Side-chain replacements in a minibinder for a Bacteroides metallohydrolase

The target was a D-Ala-D-Ala carboxypeptidase family metallohydrolase from Bacteroides.

Target sequence: MKYFTLKELSRSNVAETLGIENTPQGDSVYNLKQLVNNVLDPARAFIGGPITVTSGYRSRELNRIIGGAVASQHCTGHAADITCNAKKIQLLYHYIANYLKFDQLIYYVDRNFIHISYVSHRKNRQQIIVKCSTIHGLL

Starting binder sequence: QEEDESSEDRDEIADEMEFFVIEIIKLYKSGSSKEAIREAIEEYRKFAREHPGYSPDGAEELADRLEKRFAQ

Here is the predicted structure of the unmutated complex.
Amino acid sequence: MKYFTLKELSRSNVAETLGIENTPQGDSVYNLKQLVNNVLDPARAFIGGPITVTSGYRSRELNRIIGGAVASQHCTGHAADITCNAKKIQLLYHYIANYLKFDQLIYYVDRNFIHISYVSHRKNRQQIIVKCSTIHGLL
Amino acid sequence: QEEDESSEDRDEIADEMEFFVIEIIKLYKSGSSKEAIREAIEEYRKFAREHPGYSPDGAEELADRLEKRFAQ
Repeated sequence: MKYFTLKELSRSNVAETLGIENTPQGDSVYNLKQLVNNVLDPARAFIGGPITVTSGYRSRELNRIIGGAVASQHCTGHAADITCNAKKIQLLYHYIANYLKFDQLIYYVDRNFIHISYVSHRKNRQQIIVKCSTIHGLL
Repeated sequence: QEEDESSEDRDEIADEMEFFVIEIIKLYKSGSSKEAIREAIEEYRKFAREHPGYSPDGAEELADRLEKRFAQ
């Protein structure tokens, strides 16, 4: 892990606000390291500037409160939500999509962040979803 | 197989719900008015009501906590 720490990948503004424990343990730690080594570190090296982890590991309680599904990849340490400089985030998306192995890549265009997951070389789906103003954000 | 649930991509809604909470916190830290913070909290409530994966009790409770902490 070159550019990221486990502490950074488990930090949550929501958990801090609500006083919820959000510490990864066991297999979640291993999975977070695989996500960093296979995706986040290469992506950071390519983009040449900071990548911010806005949400990484989510404890079951944190995930439940924000309305997440029981089977969330954040709860197992397979996923992180990231952003970077707004002028570079589309380039970051294209790099991951075209050059890295991952399980799920979701680009939230109007919200300027990316959800990325990694499971294993054998189980990764290479699934890509691009979301553009699917909510009634006019409201 | 039970893994058909992966096709629903349930993290999509949770990721967007958390996005709203993170943005509310950013508004507070940047010194935005209480009115702007209350409006952002209302957008969070609206999003949660409109989308699958919303937990009515959870999201309304979270919105109430944010209002008390950041918009009083």

All structures and binding outcomes described here were computed, and none was measured.

1. The first trial combined Phe19→Ala, in the binder's first helix, with Gly53→Phe, in a loop. The modelled interface deteriorated. Phe19 had rested against the target's Arg111 and Phe113, whereas alanine held no lasting contact, and position 53 had none before or after. Losing the aromatic packing was a plausible cause, although replacing a loop glycine could also have strained the binder.

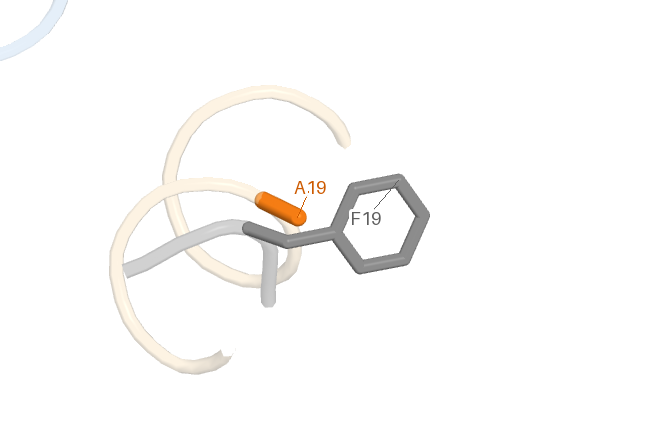
Phe19→Ala, with the old binder overlaid on the new pose, the old side chain gray and the new one orange; target residues, blue in close-ups, are too distant to appear. These views use one predicted model apiece and draw its polar contacts as dashes; the description keeps to bonds found in a majority of the models.

2. With Ala14→Gly, also in the first helix, the modelled interface improved greatly. Alanine had packed against the target's Ile66, while glycine just brushed Arg58 and the Gly67–Ala69 loop. The binder's Met17, Glu18 and Val21 gained packing on target Gly67, Arg58 and Ile66, respectively, although its Arg10 lost packing on Ala69. Glycine usually costs helix stability, but removing the methyl group probably let this helix settle more snugly. This design became the incumbent.

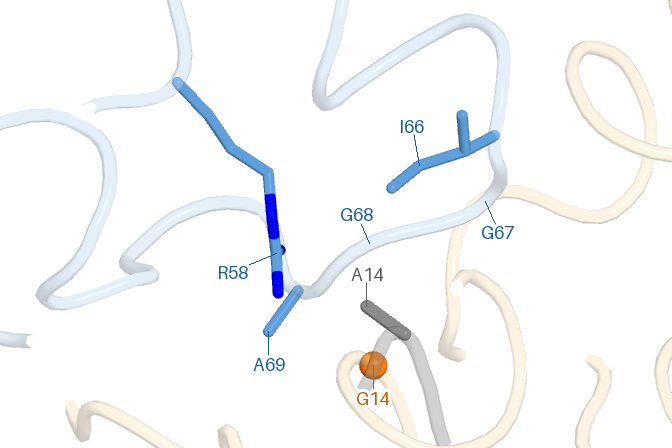
Ala14→Gly beside target Arg58, Ile66, Gly67, Gly68 and Ala69.

3. Leu62→Phe and Arg65→Gln came together in the third helix, and the modelled interface deteriorated. Leucine had nestled among the target's Leu18, Ile65 and Ile66; phenylalanine missed Ile66. Glutamine lost the arginine's faint contact with target Leu18 and Ile65, and a salt bridge from binder Glu61 to target Arg64 disappeared. The ring may have suited this aliphatic patch less well, but neither replacement could be blamed alone.

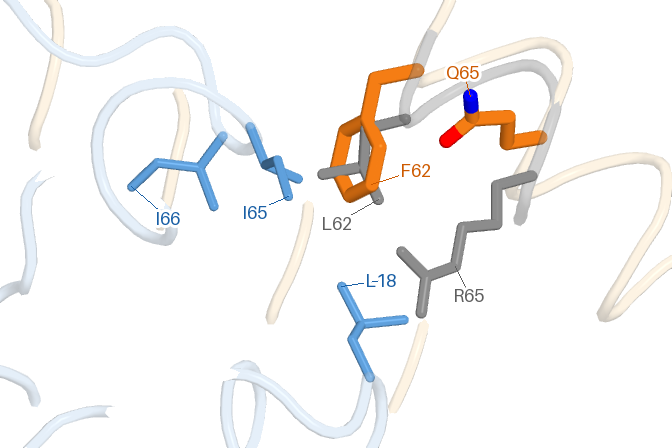
Leu62→Phe and Arg65→Gln with target Leu18, Ile65 and Ile66.

4. Arg10→Ala, in the loop before the first helix, left the modelled interface essentially unchanged. Arginine had only grazed the target's Ala69. Alanine packed against Ala71 instead, while binder Val21 lost its packing on target Ile66. The long, charged side chain seemed to contribute little, and the incumbent stayed.

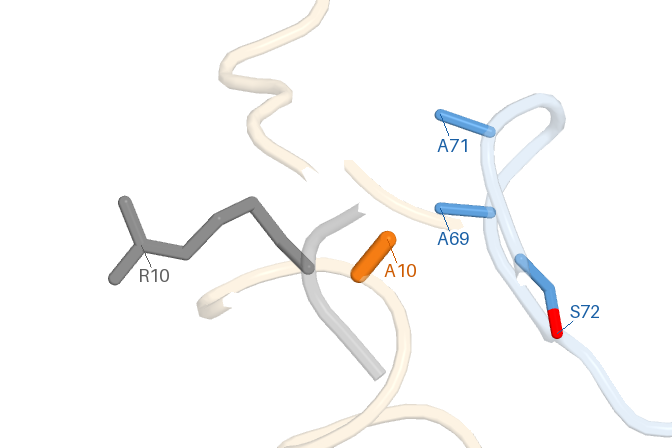
Arg10→Ala near target Ala69, Ala71 and Ser72.

5. Two loop replacements, Asp9→Glu and Ser55→Asp, were made next. The modelled interface deteriorated. Asp9 had packed on the target's Gln73 and formed a salt bridge with Arg125, despite lying near the like-charged Asp103; glutamate made no persistent contact. Binder Ser55 had packed against target Gly67, whereas aspartate merely skimmed Arg64. The binder's Val21 and Leu62 also lost their packing on target Ile66, so the cost may have been spread across the interface.

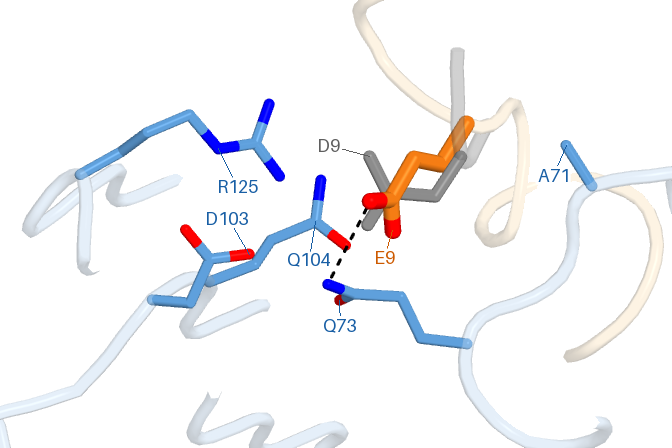
Asp9→Glu with target Gln73, Asp103, Gln104 and Arg125.

6. After Leu62→Tyr alone, the modelled interface deteriorated sharply. Tyrosine kept contact with the target's Leu18 and Ile65 and reached Val14, but gave up Ile66. Packing was also lost between binder Glu18 and target Arg58, binder Val21 and target Ile66, and binder Ile25 and target Thr17. The larger, more polar ring probably fitted this hydrophobic patch poorly and disturbed the seating of the first helix.

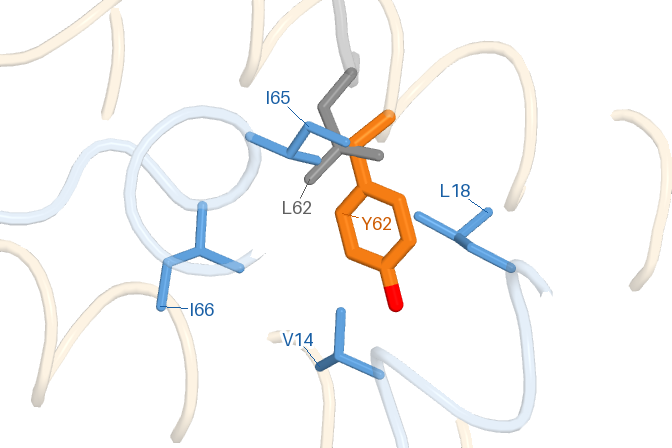
Leu62→Tyr among target Val14, Leu18, Ile65 and Ile66.

7. His51→Tyr, in a loop, was paired with Gly58→Ala, in the third helix, and the modelled interface improved. Tyrosine lightly touched the target's Lys131, where histidine had held no contact. Alanine kept glycine's glancing contacts with target Arg64 and Ile65 and added Gly67. Binder Tyr54 and Phe70 gained packing on target Gly67 and Thr17, respectively, though some first-helix contacts lapsed. Alanine may have steadied its helix, but the credit could not be divided. Both replacements joined Gly14 in the new incumbent.

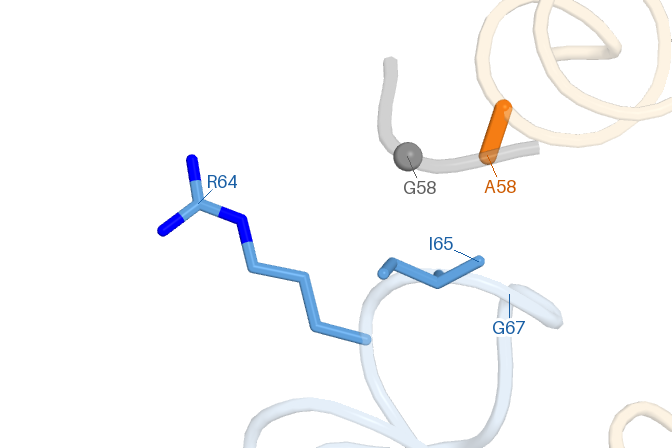
Gly58→Ala beside target Arg64, Ile65 and Gly67.

8. Under Glu8→Asp and Asp9→Glu, both ahead of the first helix, the modelled interface held about level. Glu8 had brushed the target's Gln104 and Gln127, while aspartate made a backbone-to-backbone hydrogen bond with Ala71. Position 9, without a lasting contact in this incumbent, gained a salt bridge to target Arg125, but binder Glu12 lost its bridge to Lys131. These changes may have cancelled out, and neither replacement was kept.

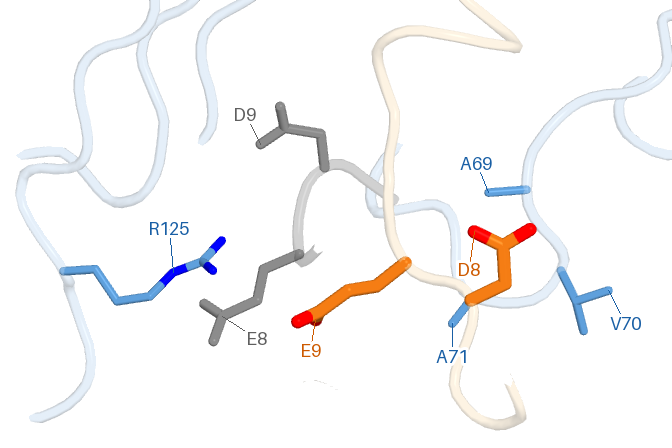
Glu8→Asp and Asp9→Glu with target Ala69, Val70, Ala71 and Arg125, the old binder overlaid on the new pose.

9. Leu62→Tyr was then tried on the new incumbent. The modelled interface deteriorated severely. Tyrosine again exchanged the target's Ile66 for Val14 while retaining Leu18 and Ile65. The binder shifted on the target, and its Ile25 lost packing on target Val14 and Thr17. A similar result in two backgrounds strengthened the inference that this patch suited leucine's smaller, branched shape.

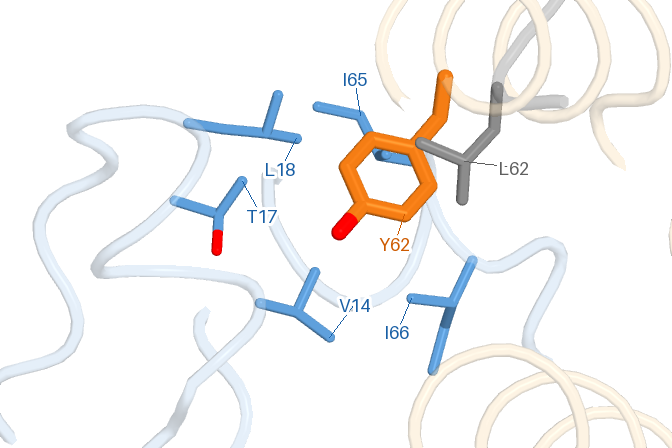
Leu62→Tyr with target Val14, Thr17, Leu18, Ile65 and Ile66.

10. When Ile22→Ser, in the first helix, accompanied Leu62→Phe, the modelled interface deteriorated greatly. This time phenylalanine kept all of leucine's partners, the target's Leu18, Ile65 and Ile66. Isoleucine had only skimmed target Val14 and Thr54, and serine still skimmed Val14. The contacts did not explain so large a loss. An awkward ring at 62 or weaker hydrophobic support at 22 could have contributed.

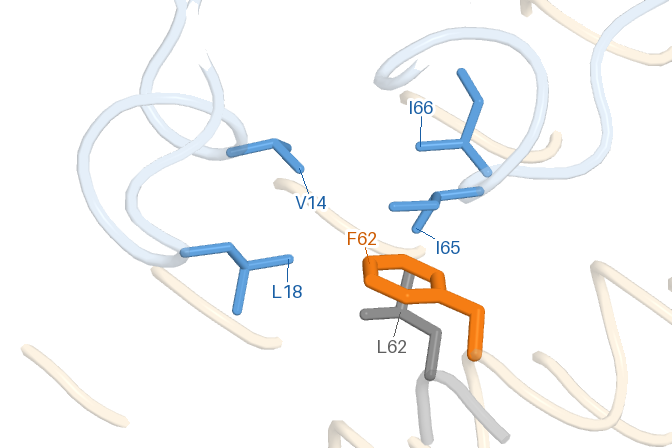
Leu62→Phe against target Val14, Leu18, Ile65 and Ile66.

11. The modelled interface deteriorated with Glu50→Met, in the second helix. Neither side chain had a lasting contact with the target. Binder Tyr54 lost its packing on target Gly67, but other contacts appeared, including a hydrogen bond from binder Tyr44 to the backbone of target Ile66. These changes gave no clear explanation, and the effect was presumably indirect.

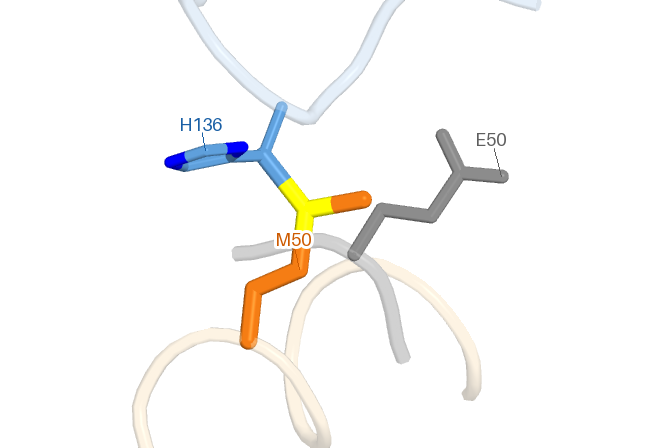
Glu50→Met with target His136.

12. Phe19→Ser and Arg69→Lys, in the first and third helices, brought a large deterioration in the modelled interface. Serine hydrogen-bonded to the target's Arg111 but gave up the ring's packing on Arg111 and Phe113. Lysine packed against target Thr17 without arginine's hydrogen bond to its backbone, and binder Glu16 lost its salt bridge to Lys131. As in the first trial, a small residue at 19 seemed a poor substitute, though again it was not tested alone.

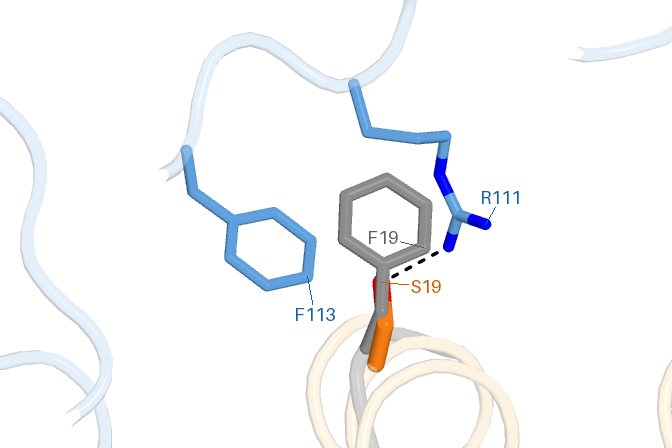
Phe19→Ser beside target Arg111 and Phe113.

13. The next trial joined Asp9→Met with Ala58→Gln, and the modelled interface deteriorated. Methionine merely grazed the target's Gln104, where aspartate had held no contact. Glutamine went beyond alanine's light touches, packing on target Gly67 and hydrogen-bonding to the backbone of Arg64. However, binder Leu62 lost its packing on target Leu18, and binder Arg65 came near the like-charged target Arg64. The longer side chain at 58 may have nudged the third helix into a less favorable position.

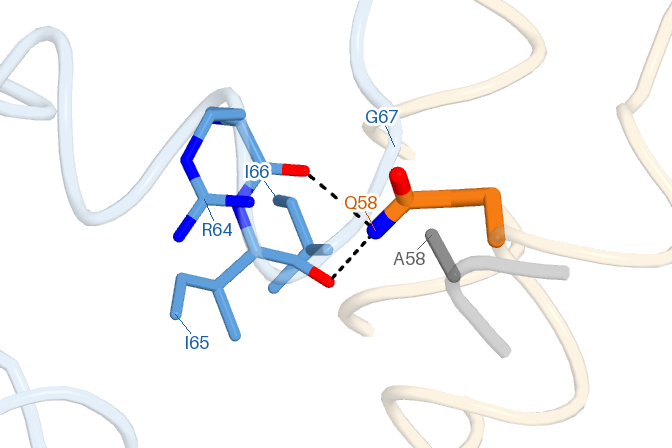
Ala58→Gln with target Arg64, Ile65, Ile66 and Gly67.

14. With Ile13→Thr and Ile22→Phe, both in the first helix, the modelled interface deteriorated steeply. Threonine brushed the target's Gly67 just as isoleucine had, and phenylalanine grazed Asn13 and Thr54 instead of Val14 and Thr54. Larger changes lay elsewhere. Binder Asp11 gained a salt bridge to target Arg58 but lost its hold on His115 and the Gln73 backbone, and binder Glu16 lost its bridge to Lys131. One or both isoleucines may have helped to position these acidic residues.

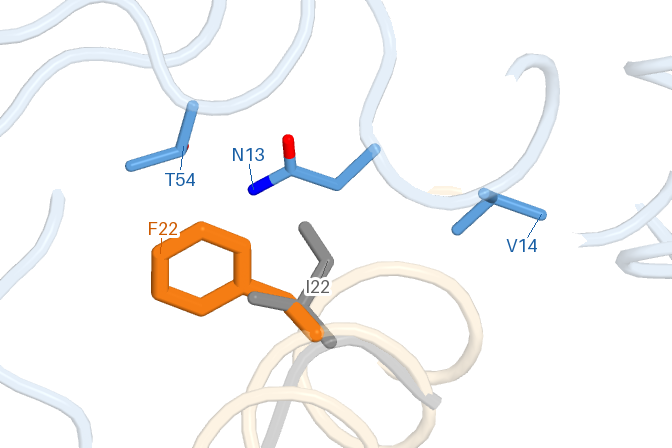
Ile22→Phe near target Asn13, Val14 and Thr54.

15. Ile13→Asn was combined with Glu18→Tyr in the same helix. The modelled interface deteriorated. Asparagine traded a faint contact with the target's Gly67 for a hydrogen bond to Lys131. Tyrosine hydrogen-bonded to target Ser12 and packed broadly against the target's Val14, Ser55, Arg58, Leu62 and Ile66. Gone, however, were glutamate's salt bridge to target Arg58 and hydrogen bond to target Ser55. That charge pairing may have mattered more than the extra packing, although the asparagine could have shared the blame.

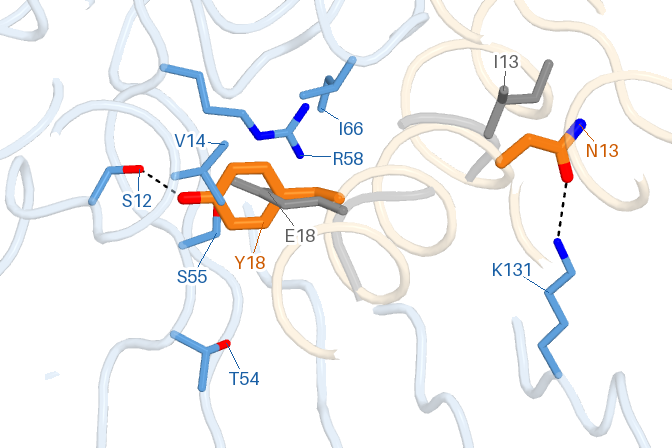
Glu18→Tyr and Ile13→Asn with target Ser12, Val14, Ser55, Arg58, Ile66 and Lys131.

16. Asp11→Asn removed a negative charge near the start of the first helix, and the modelled interface deteriorated. Asparagine kept the packing on the target's His115 and the hydrogen bond to the Gln73 backbone. It lost both the hydrogen bond and the packing with Ser72, bonding to Gln104 instead. Since the two side chains are nearly the same size, this polar site probably favored the carboxylate's charge and its ability to accept hydrogen bonds.

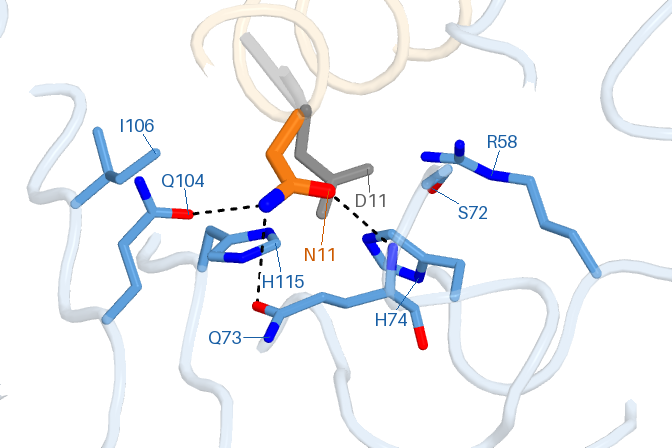
Asp11→Asn with target Ser72, Gln73, His74, Gln104 and His115.

17. A deterioration in the modelled interface followed Asp11→Thr with Phe19→His. Histidine preserved the ring packing on the target's Arg111 and Phe113. Threonine lost aspartate's hydrogen bonds and its packing on His115, and only brushed target Ala69, Ala71, Ser72 and Gln104. Binder Leu62 also lost its packing on target Leu18. Given the previous trial, position 11 was the likelier cause, but histidine was not shown to be harmless.

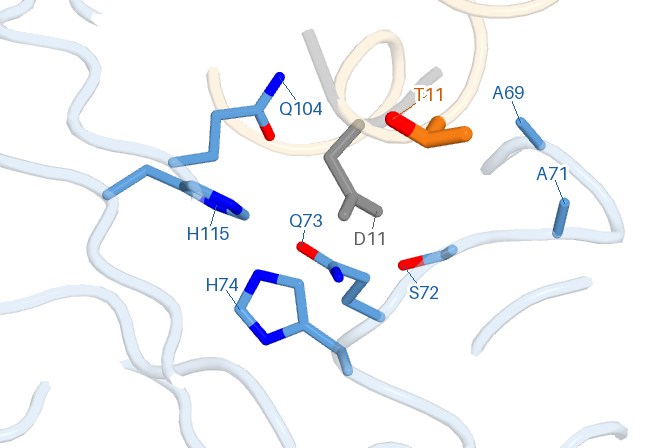
Asp11→Thr with target Ala69, Ala71, Ser72, Gln73, Gln104 and His115.

18. Asp15→Tyr altered the first helix, and the modelled interface deteriorated drastically. Aspartate had formed a salt bridge with the target's Arg58 and hydrogen bonds with His74, Tyr108 and His115, despite the nearby negative charge of Asp81. Tyrosine retained only packing on Phe113. The binder shifted, and its Asp11 left target Ser72 and Gln73 to engage Arg58 and His74. This suggested a site that favored a compact carboxylate and could not accommodate the ring.

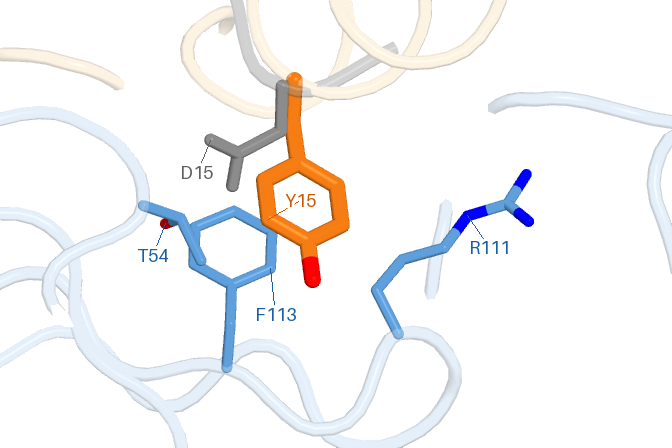
Asp15→Tyr with target Thr54, Arg111 and Phe113, the old binder overlaid on the new pose.

The best design was the incumbent from trial 7, carrying Ala14→Gly, His51→Tyr and Gly58→Ala. Its modelled interface was greatly improved over the start and was predicted with confidence.

Final binder sequence: QEEDESSEDRDEIGDEMEFFVIEIIKLYKSGSSKEAIREAIEEYRKFAREYPGYSPDAAEELADRLEKRFAQ

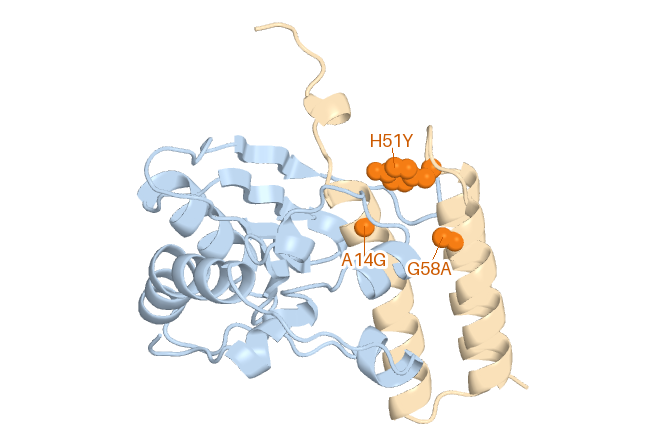
The final complex, with the target pale blue, the binder pale orange and the side chains that differ from the start as orange spheres.

The predictions favored a first helix that presented carboxylates to the target's polar site. Binder Asp15 engaged target Arg58, His74, Tyr108 and His115, and Asp11 held Ser72 and the Gln73 backbone; replacing either alone was unfavorable. Binder Glu18 also paired with target Arg58, while Glu12 and Glu16, which were never varied, paired with Lys131 and, for Glu16, Arg111. Glycine was preferred to alanine at binder position 14, facing the target's Gly67–Ala69 loop.

Around this site, the predictions favored leucine at binder position 62 against target Leu18, Ile65 and Ile66. Less certainly, because the evidence came from paired replacements, they favored phenylalanine at 19 against target Arg111 and Phe113, isoleucines at 13 and 22, and Tyr51 together with Ala58. Binder positions 8 to 10 appeared more tolerant. The choices to avoid, on these predictions, were aromatic rings at 15 and 62, neutral residues at 11, methionine at 50 and probably small side chains at 19. New contacts were no guarantee of stronger predicted binding when they displaced the pairings already in place.